A phenylalanine on a helix of the large ribosomal subunit protein uL22 lay at the centre of the site engaged by this nanobody. All structures and binding outcomes here were computed predictions, and none was measured experimentally.

Target sequence: MVSKAQWKYVRISPRKLRLVADKIRGMEVDKAFAVLPFIHKRGATILHKVLKSAVANALTREDIRVHQDELYISKLMVNEAPRLKRWRAISRGRSVMYYHRFSHIVMELDEIQNMAKK

Starting nanobody: ELQLVESGGGLVQAGGSLTVSCAASGRGFSKYNMGWSRQAPGKERELVAVITTTGMPIYADTVKGRFTISRDNAKNTLYLQMNSLKPEDTAMYYCAAPLPGPFYEPYWGQGTQVTVSG

Predicted structure:
Amino acid sequence: MVSKAQWKYVRISPRKLRLVADKIRGMEVDKAFAVLPFIHKRGATILHKVLKSAVANALTREDIRVHQDELYISKLMVNEAPRLKRWRAISRGRSVMYYHRFSHIVMELDEIQNMAKK
Amino acid sequence: ELQLVESGGGLVQAGGSLTVSCAASGRGFSKYNMGWSRQAPGKERELVAVITTTGMPIYADTVKGRFTISRDNAKNTLYLQMNSLKPEDTAMYYCAAPLPGPFYEPYWGQGTQVTVSG
């Protein structure tokens, strides 16, 4: 593992976010940066920011030197976070309960040379 | 400002081949990564292929090995060569170019219909 980025309590349902995550998991970083702008979903915007953070963490390491074109997404996990109960008024003196869904994101980057078994 | 017009769609037998193209008007075509997306009836639009400004192609798994994306910067034209067509490839095909920066809406063409029979 070269770097990691974690985002917790992101306001998007895990189902919606996994739709985009499944498309880029295991992808070379340069390819992921190229395809994310063509995915017209909020999950793509979120994962683009997480990817930028993970790459920045990799490029600022003091103990090794890596370049962005040498990296791939070795782990991308989308976990369900605790839901937040909310009440919304629907008429005078009445309300309904609803939930805000959140996600936790863990992204790890590694060197492309480690991508294949060997 | 970049404007996109797709062409080359039509009816083709299963197993056949078809090339769709996208003519871009405006300056700076060579500065954009370019892509093809498609939308089948009753389904969400899906990314098919991307080609970077340097010519690196990236394909969706469903079309890898059958489709070839290419670009001619001198003619401001993007191509998608489709071989071994299947009925599942029936869709409206859209050419796209993302605007620079986060939260951009991509430029989209009006689409060209590809119908695979048999």

Numbering was sequential along each chain. Target Phe38 was surrounded by binder Asn33 (CDR1), Leu47 (framework), Val50 (CDR2), and Ala96 and Pro98 (CDR3). Binder Met56 and Ile58 rested against target Lys31, while Leu47 and Ile58 met target Val35. Binder Glu105 lay against target His40, and framework Glu44 formed a salt bridge with target Lys41. Each step began from the best design so far, termed the parent sequence.

In step 1, evaluation of alanine 96 to valine with phenylalanine 103 to methionine predicted far poorer binding. Ala96 had lain against target Phe38, and Phe103 had grazed target Thr45. The variant could not be placed reliably. Valine's branched side chain may have crowded the target's ring, although the mutations were not separated.

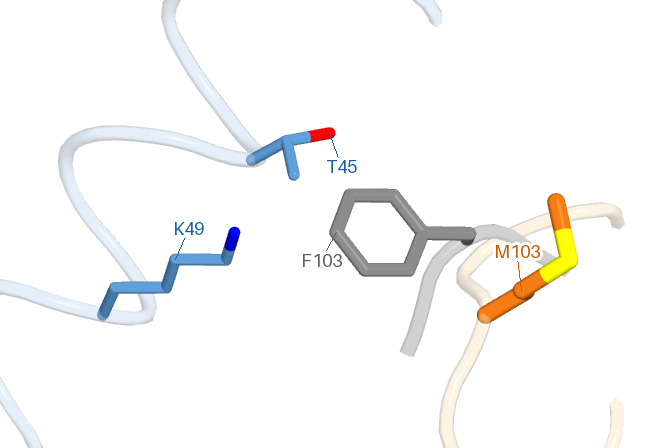
Phenylalanine 103 to methionine, overlaid on the parent pose near target Thr45 and Lys49, with the old side chain gray, the new one orange and target residues blue. Throughout, dashed lines are the polar contacts of just the one model drawn; the text counts only contacts that most of the models share.

Step 2 built asparagine 33 to serine and glutamate 105 to aspartate into the parent sequence, giving a weaker predicted binder. The original residues had met target Phe38 and His40, respectively, and no dependable binding arrangement remained. Both replacements were polar but shorter, so they perhaps fell short of these rings.

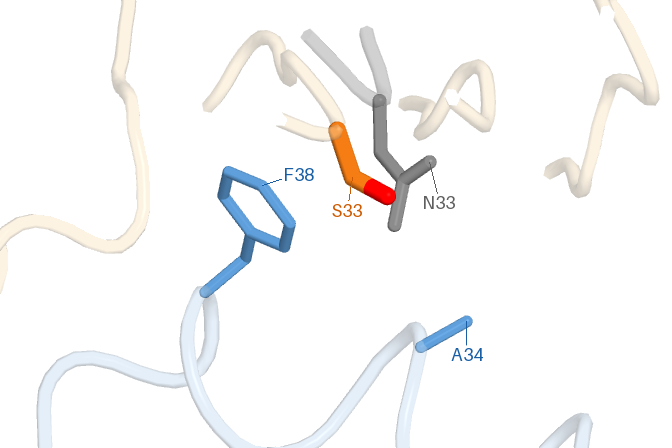
Asparagine 33 to serine, with target Ala34 and Phe38.

With glycine 35 to isoleucine, isoleucine 58 to tyrosine, alanine 97 to valine and proline 106 to serine in place, the step 3 binder was predicted to underperform the parent sequence by far. Gly35 and Ala97 had skimmed target Phe38, and Pro106 target His40. The new pose was uncertain. Added bulk beside Phe38, or a tyrosine ring over target Lys31 and Val35, may have fitted poorly.

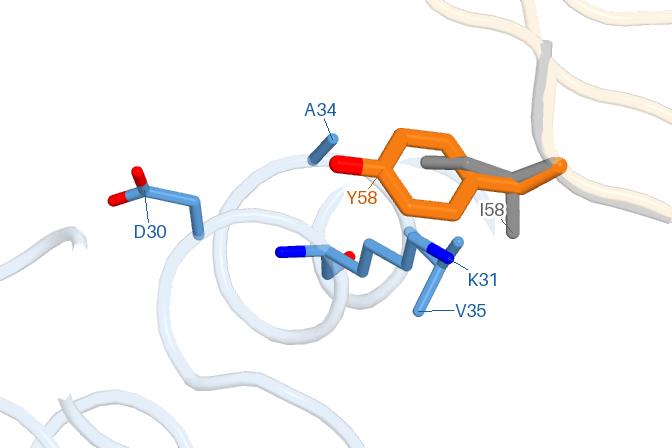
Isoleucine 58 to tyrosine, overlaid on the parent pose, with target Lys31, Ala34 and Val35.

Step 4 combined asparagine 33 to glycine, isoleucine 58 to leucine, alanine 96 to valine and alanine 97 to isoleucine, with a strongly unfavorable predicted effect. No convincing complex emerged. Except at position 58, these mutations bordered target Phe38, removing one side chain and enlarging others, which plausibly distorted the space for its ring.

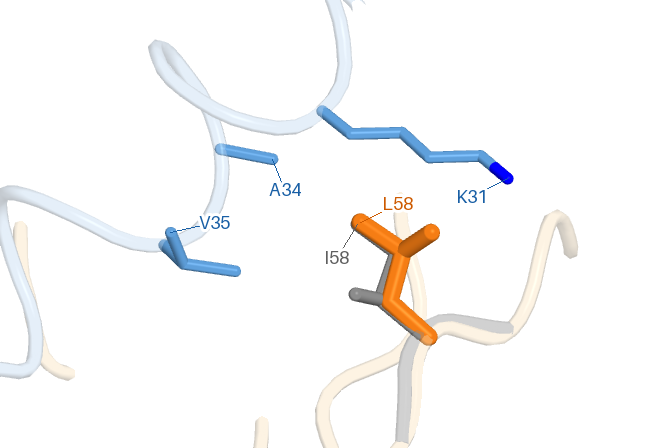
Isoleucine 58 to leucine, overlaid on the parent pose, with target Lys31, Ala34 and Val35.

In step 5, glycine 35 to histidine, proline 98 to asparagine, phenylalanine 103 to valine and glutamate 105 to arginine pushed predicted binding sharply downward. The new contacts could not be established. A polar amide replaced the proline against target Phe38, and the charge beside target His40 was reversed. Either might have contributed, as might histidine's bulk or the lost ring near target Thr45.

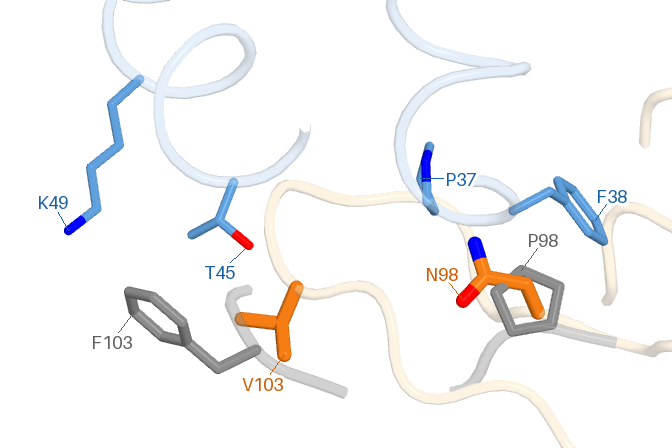
Proline 98 to asparagine and phenylalanine 103 to valine, overlaid on the parent pose, with target Pro37, Phe38 and Thr45.

Modelling of isoleucine 58 to leucine with proline 106 to leucine in step 6 suggested roughly unchanged binding. Leu58 kept target Lys31 but lost Val35, while Leu106 exchanged a glancing contact with target His40 for packing against Pro37. Binder Asn33 shifted from target Phe38 to Ala34, Leu47 lost target Val35, and Glu105 lost its packing against His40. Gains and losses may have balanced, and the starting design remained the parent sequence.

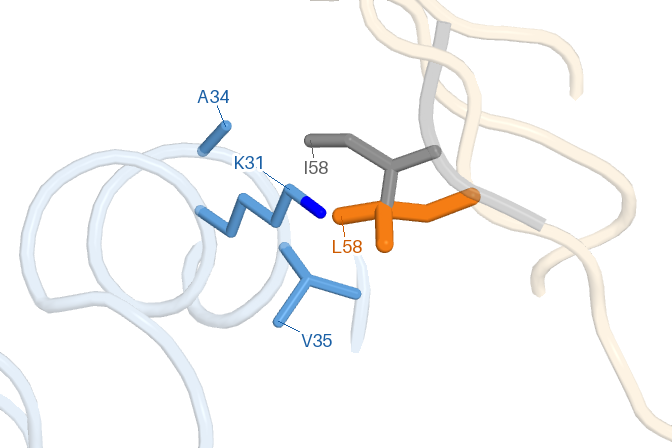
Isoleucine 58 to leucine, with target Lys31, Ala34 and Val35.

The step 7 variant carried methionine 34 to leucine, glycine 55 to leucine, proline 98 to valine and tyrosine 104 to threonine, and was predicted to be much the stronger binder. Val98 retained target Phe38 and added Pro37, which Thr104 also brushed where tyrosine had made no stable contact. Leu34 remained marginal to Phe38, Leu55 held no lasting contact, and Glu105 loosened from target His40. Broader nonpolar coverage by valine was a plausible explanation, though no mutation was isolated. All four were carried forward.

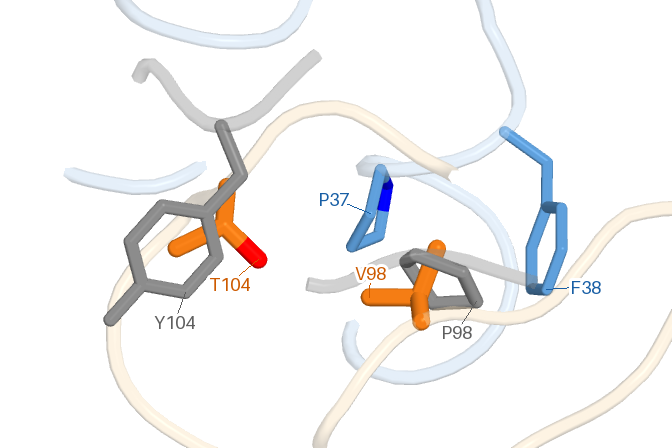
Proline 98 to valine and tyrosine 104 to threonine, with target Pro37 and Phe38.

With methionine 56 to glutamine and isoleucine 58 to valine, the step 8 binder was expected to underperform this new parent sequence. Both positions still met target Lys31, and Val58 still reached target Val35, but binder Leu47 lost Val35. A more polar residue and a smaller one may have covered the valine and the lysine's hydrocarbon stem less well.

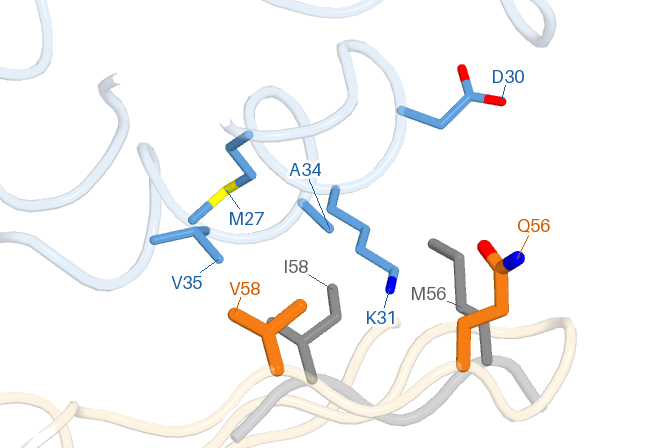
Isoleucine 58 to valine and methionine 56 to glutamine, with target Asp30, Lys31, Ala34 and Val35.

Step 9 introduced leucine 34 to isoleucine, alanine 97 to asparagine, glutamate 105 to histidine and proline 106 to arginine, and the computed effect was highly unfavorable. The replaced residues had only skirted target Pro37, Phe38 or His40, yet the variant lacked a reliable pose. Such light contacts did not explain the loss, which might have reflected an altered CDR3 shape.

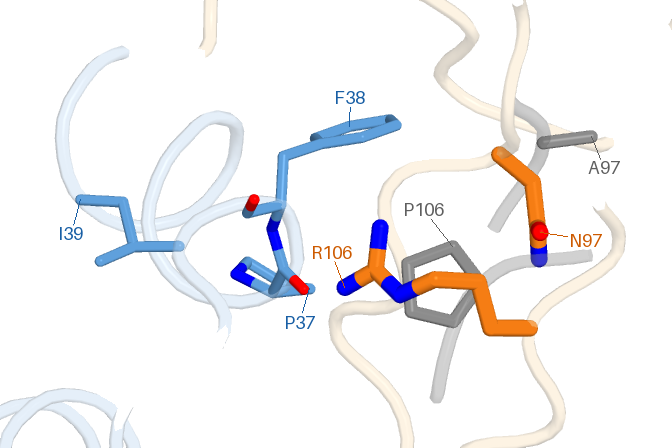
Proline 106 to arginine and alanine 97 to asparagine, overlaid on the parent pose, with target Pro37, Phe38 and Ile39.

In step 10, leucine 34 to asparagine and glycine 101 to alanine drove predicted binding steeply downward. Position 34 still grazed target Phe38, and position 101 lost merely a faint contact with target His48, so the contacts explained little. Position 34 usually faces a nanobody's core, where asparagine could be destabilizing, and alanine may have restricted a turn that glycine allowed.

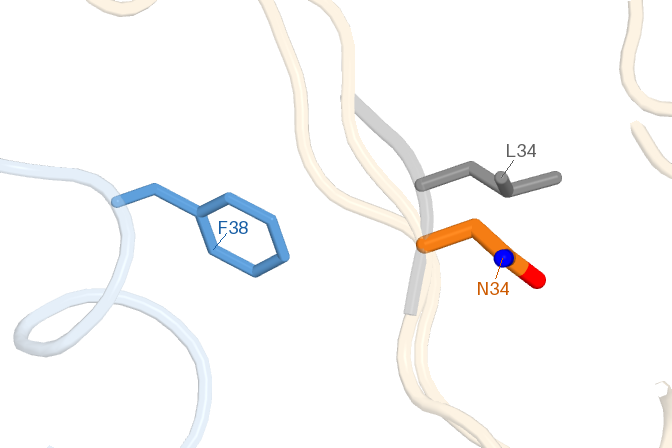
Leucine 34 to asparagine, with target Phe38.

Predictions for step 11, comprising leucine 34 to tryptophan, valine 50 to isoleucine, methionine 56 to histidine and isoleucine 58 to glutamine, suggested much poorer binding. The CDR2 residues had formed a nonpolar surface against target Lys31, Val35 and Phe38, and the variant's placement was doubtful. Greater polarity there, or crowding at positions 34 and 50, could have been responsible.

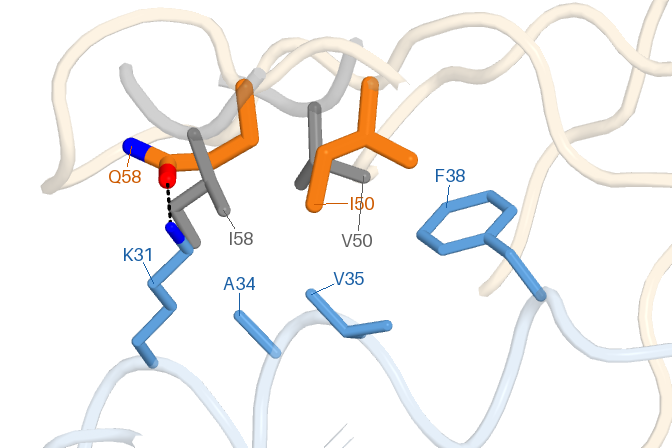
Valine 50 to isoleucine and isoleucine 58 to glutamine, with target Lys31, Val35 and Phe38.

Step 12 built methionine 56 to aspartate and alanine 96 to aspartate into the parent sequence, yielding a far weaker predicted binder. No trustworthy complex was obtained. Although aspartate at 56 could in principle have paired with target Lys31, it sacrificed methionine's nonpolar reach, and burying a charge at 96 against target Phe38 was probably costly.

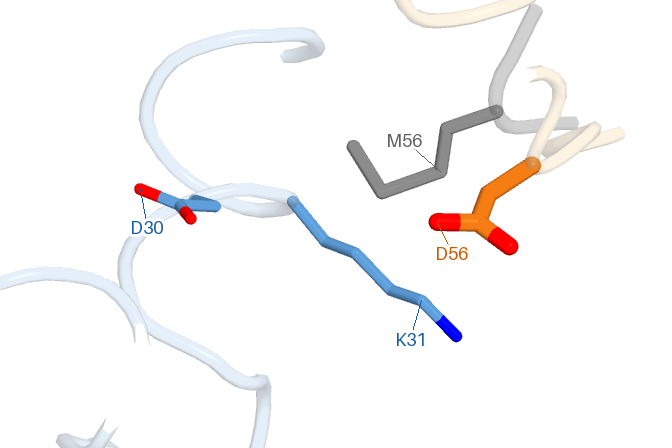
Methionine 56 to aspartate, with target Asp30 and Lys31.

With valine 50 to tryptophan and glutamate 105 to threonine in place, the step 13 binder was predicted to fall far below the parent sequence. Val50 had fitted against target Val35 and Phe38, whereas Glu105 had only brushed target His40. The binding arrangement became uncertain, possibly because the large indole ring could not occupy valine's space.

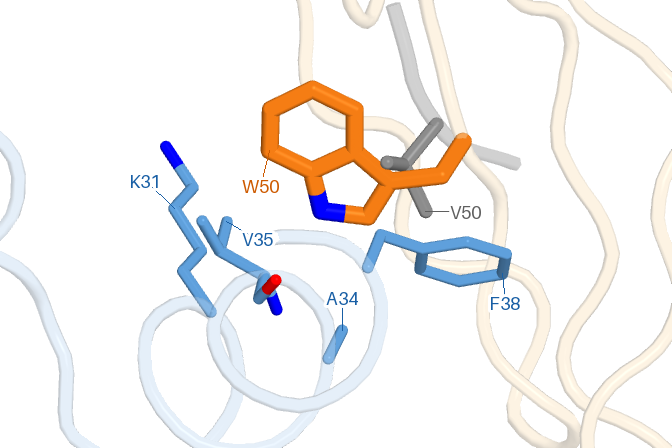
Valine 50 to tryptophan, with target Lys31, Ala34, Val35 and Phe38.

For step 14, leucine 34 to isoleucine, glycine 35 to asparagine, threonine 52 to asparagine and alanine 96 to glycine had a very unfavorable modelled effect. Thr52 had lightly touched target Ala34, and the others had bordered target Phe38. No pose was well supported. Removing alanine's methyl group and adding an amide at 35 may have left the ring in less suitable surroundings.

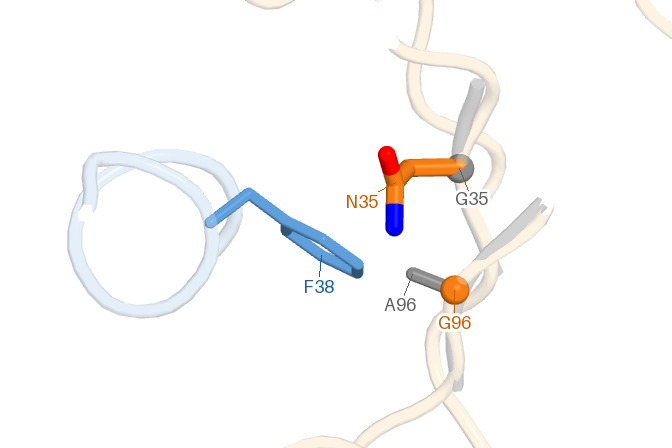
Alanine 96 to glycine and glycine 35 to asparagine, overlaid on the parent pose, with target Phe38.

In step 15, threonine 52 to tyrosine, methionine 56 to threonine, alanine 96 to isoleucine and phenylalanine 103 to isoleucine sent predicted binding far lower. In the parent sequence, Phe103 by now lay against target Pro37, Thr45 and His48. The variant could not be positioned with confidence. Loss of that broad ring and extra bulk at 96 against target Phe38 were both plausible causes.

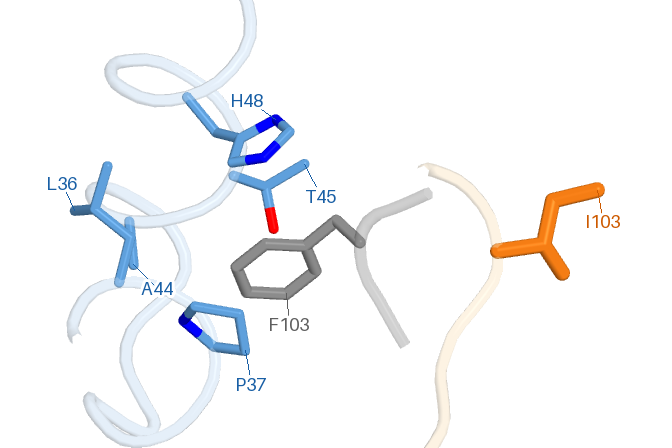
Phenylalanine 103 to isoleucine, overlaid on the parent pose, with target Leu36, Pro37, Ala44, Thr45 and His48.

Modelling of threonine 54 to aspartate with proline 102 to glutamate in step 16 suggested better binding. Neither position held a persistent target contact before or after, so direct contacts did not account for the gain. Negative charge may have complemented the lysine- and arginine-rich target, or removing proline may have let neighbouring Phe103 settle. Both mutations entered the parent sequence.

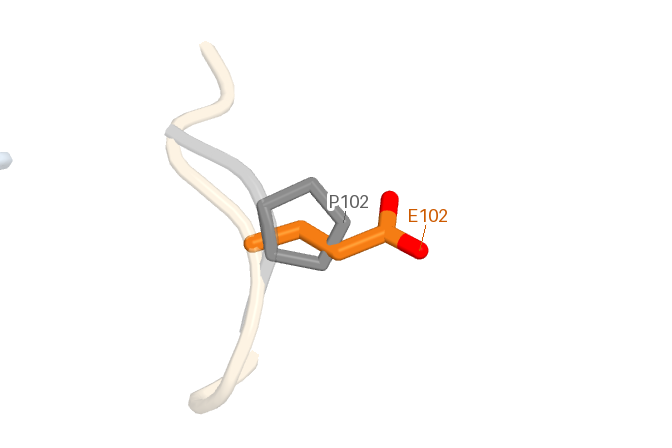
Proline 102 to glutamate, with no target residue near enough to be drawn.

The step 17 variant, bearing glycine 28 to threonine, leucine 34 to methionine, methionine 56 to leucine and glutamate 105 to threonine, was predicted to be neither clearly stronger nor weaker. Leu56 preserved the packing against target Lys31, Met34 still grazed target Phe38, Thr105 lost a faint contact with target His40, and position 28 stayed out of steady contact. Tolerance of Thr105 here pointed to the tryptophan as the likelier problem in step 13. These mutations were not retained.

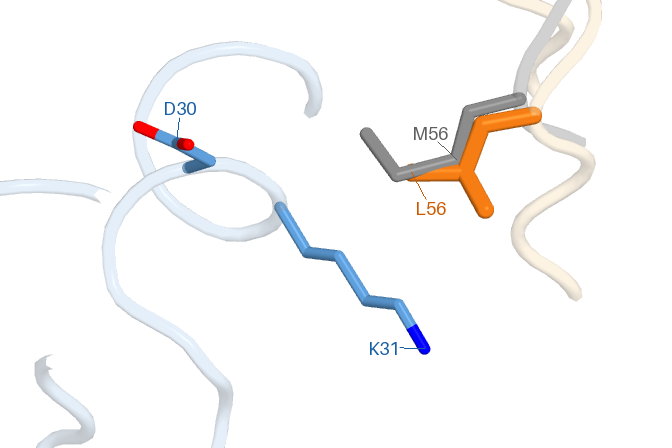
Methionine 56 to leucine, with target Asp30 and Lys31.

The best design overall came from step 16 and carried Leu34, Asp54, Leu55, Val98, Glu102 and Thr104. It was predicted to bind far better than the starting nanobody, with moderate confidence in its modelled interface.

Final sequence: ELQLVESGGGLVQAGGSLTVSCAASGRGFSKYNLGWSRQAPGKERELVAVITTDLMPIYADTVKGRFTISRDNAKNTLYLQMNSLKPEDTAMYYCAAVLPGEFTEPYWGQGTQVTVSG

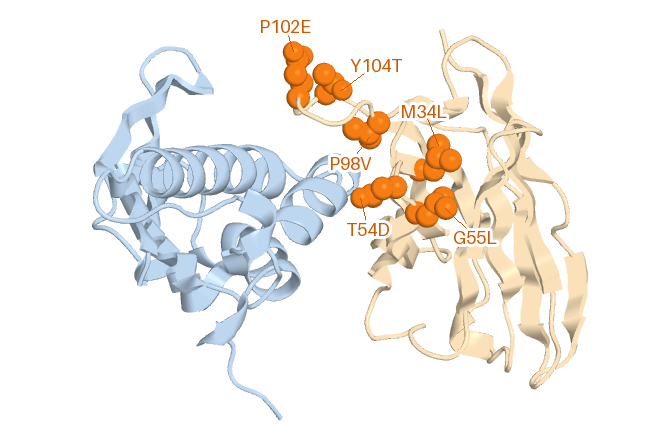
The whole final complex, with the target pale blue, the binder pale orange and side chains differing from the start as orange spheres.

Overall, the predictions favored a close, largely nonpolar enclosure for target Phe38, formed by binder Asn33, Leu47, Val50, Ala96 and Val98, with Val98 also covering target Pro37. On one flank they favored hydrophobic side chains, methionine or leucine at 56 against target Lys31 and isoleucine at 58 against Lys31 and Val35. On the other, the best design spread aromatic Phe103 across target Leu36, Pro37, Ala44, Thr45 and His48. It also kept the salt bridge from Glu44 to target Lys41, which was never varied, and acidic residues at 54 and 102 were favored as a pair. The predictions disfavored variants that replaced Gly35, Ala96, Ala97 or Phe103, enlarged Val50, or put polar residues at 34, 56 or 58. Because every mutation was made alongside others, these preferences remained inferences.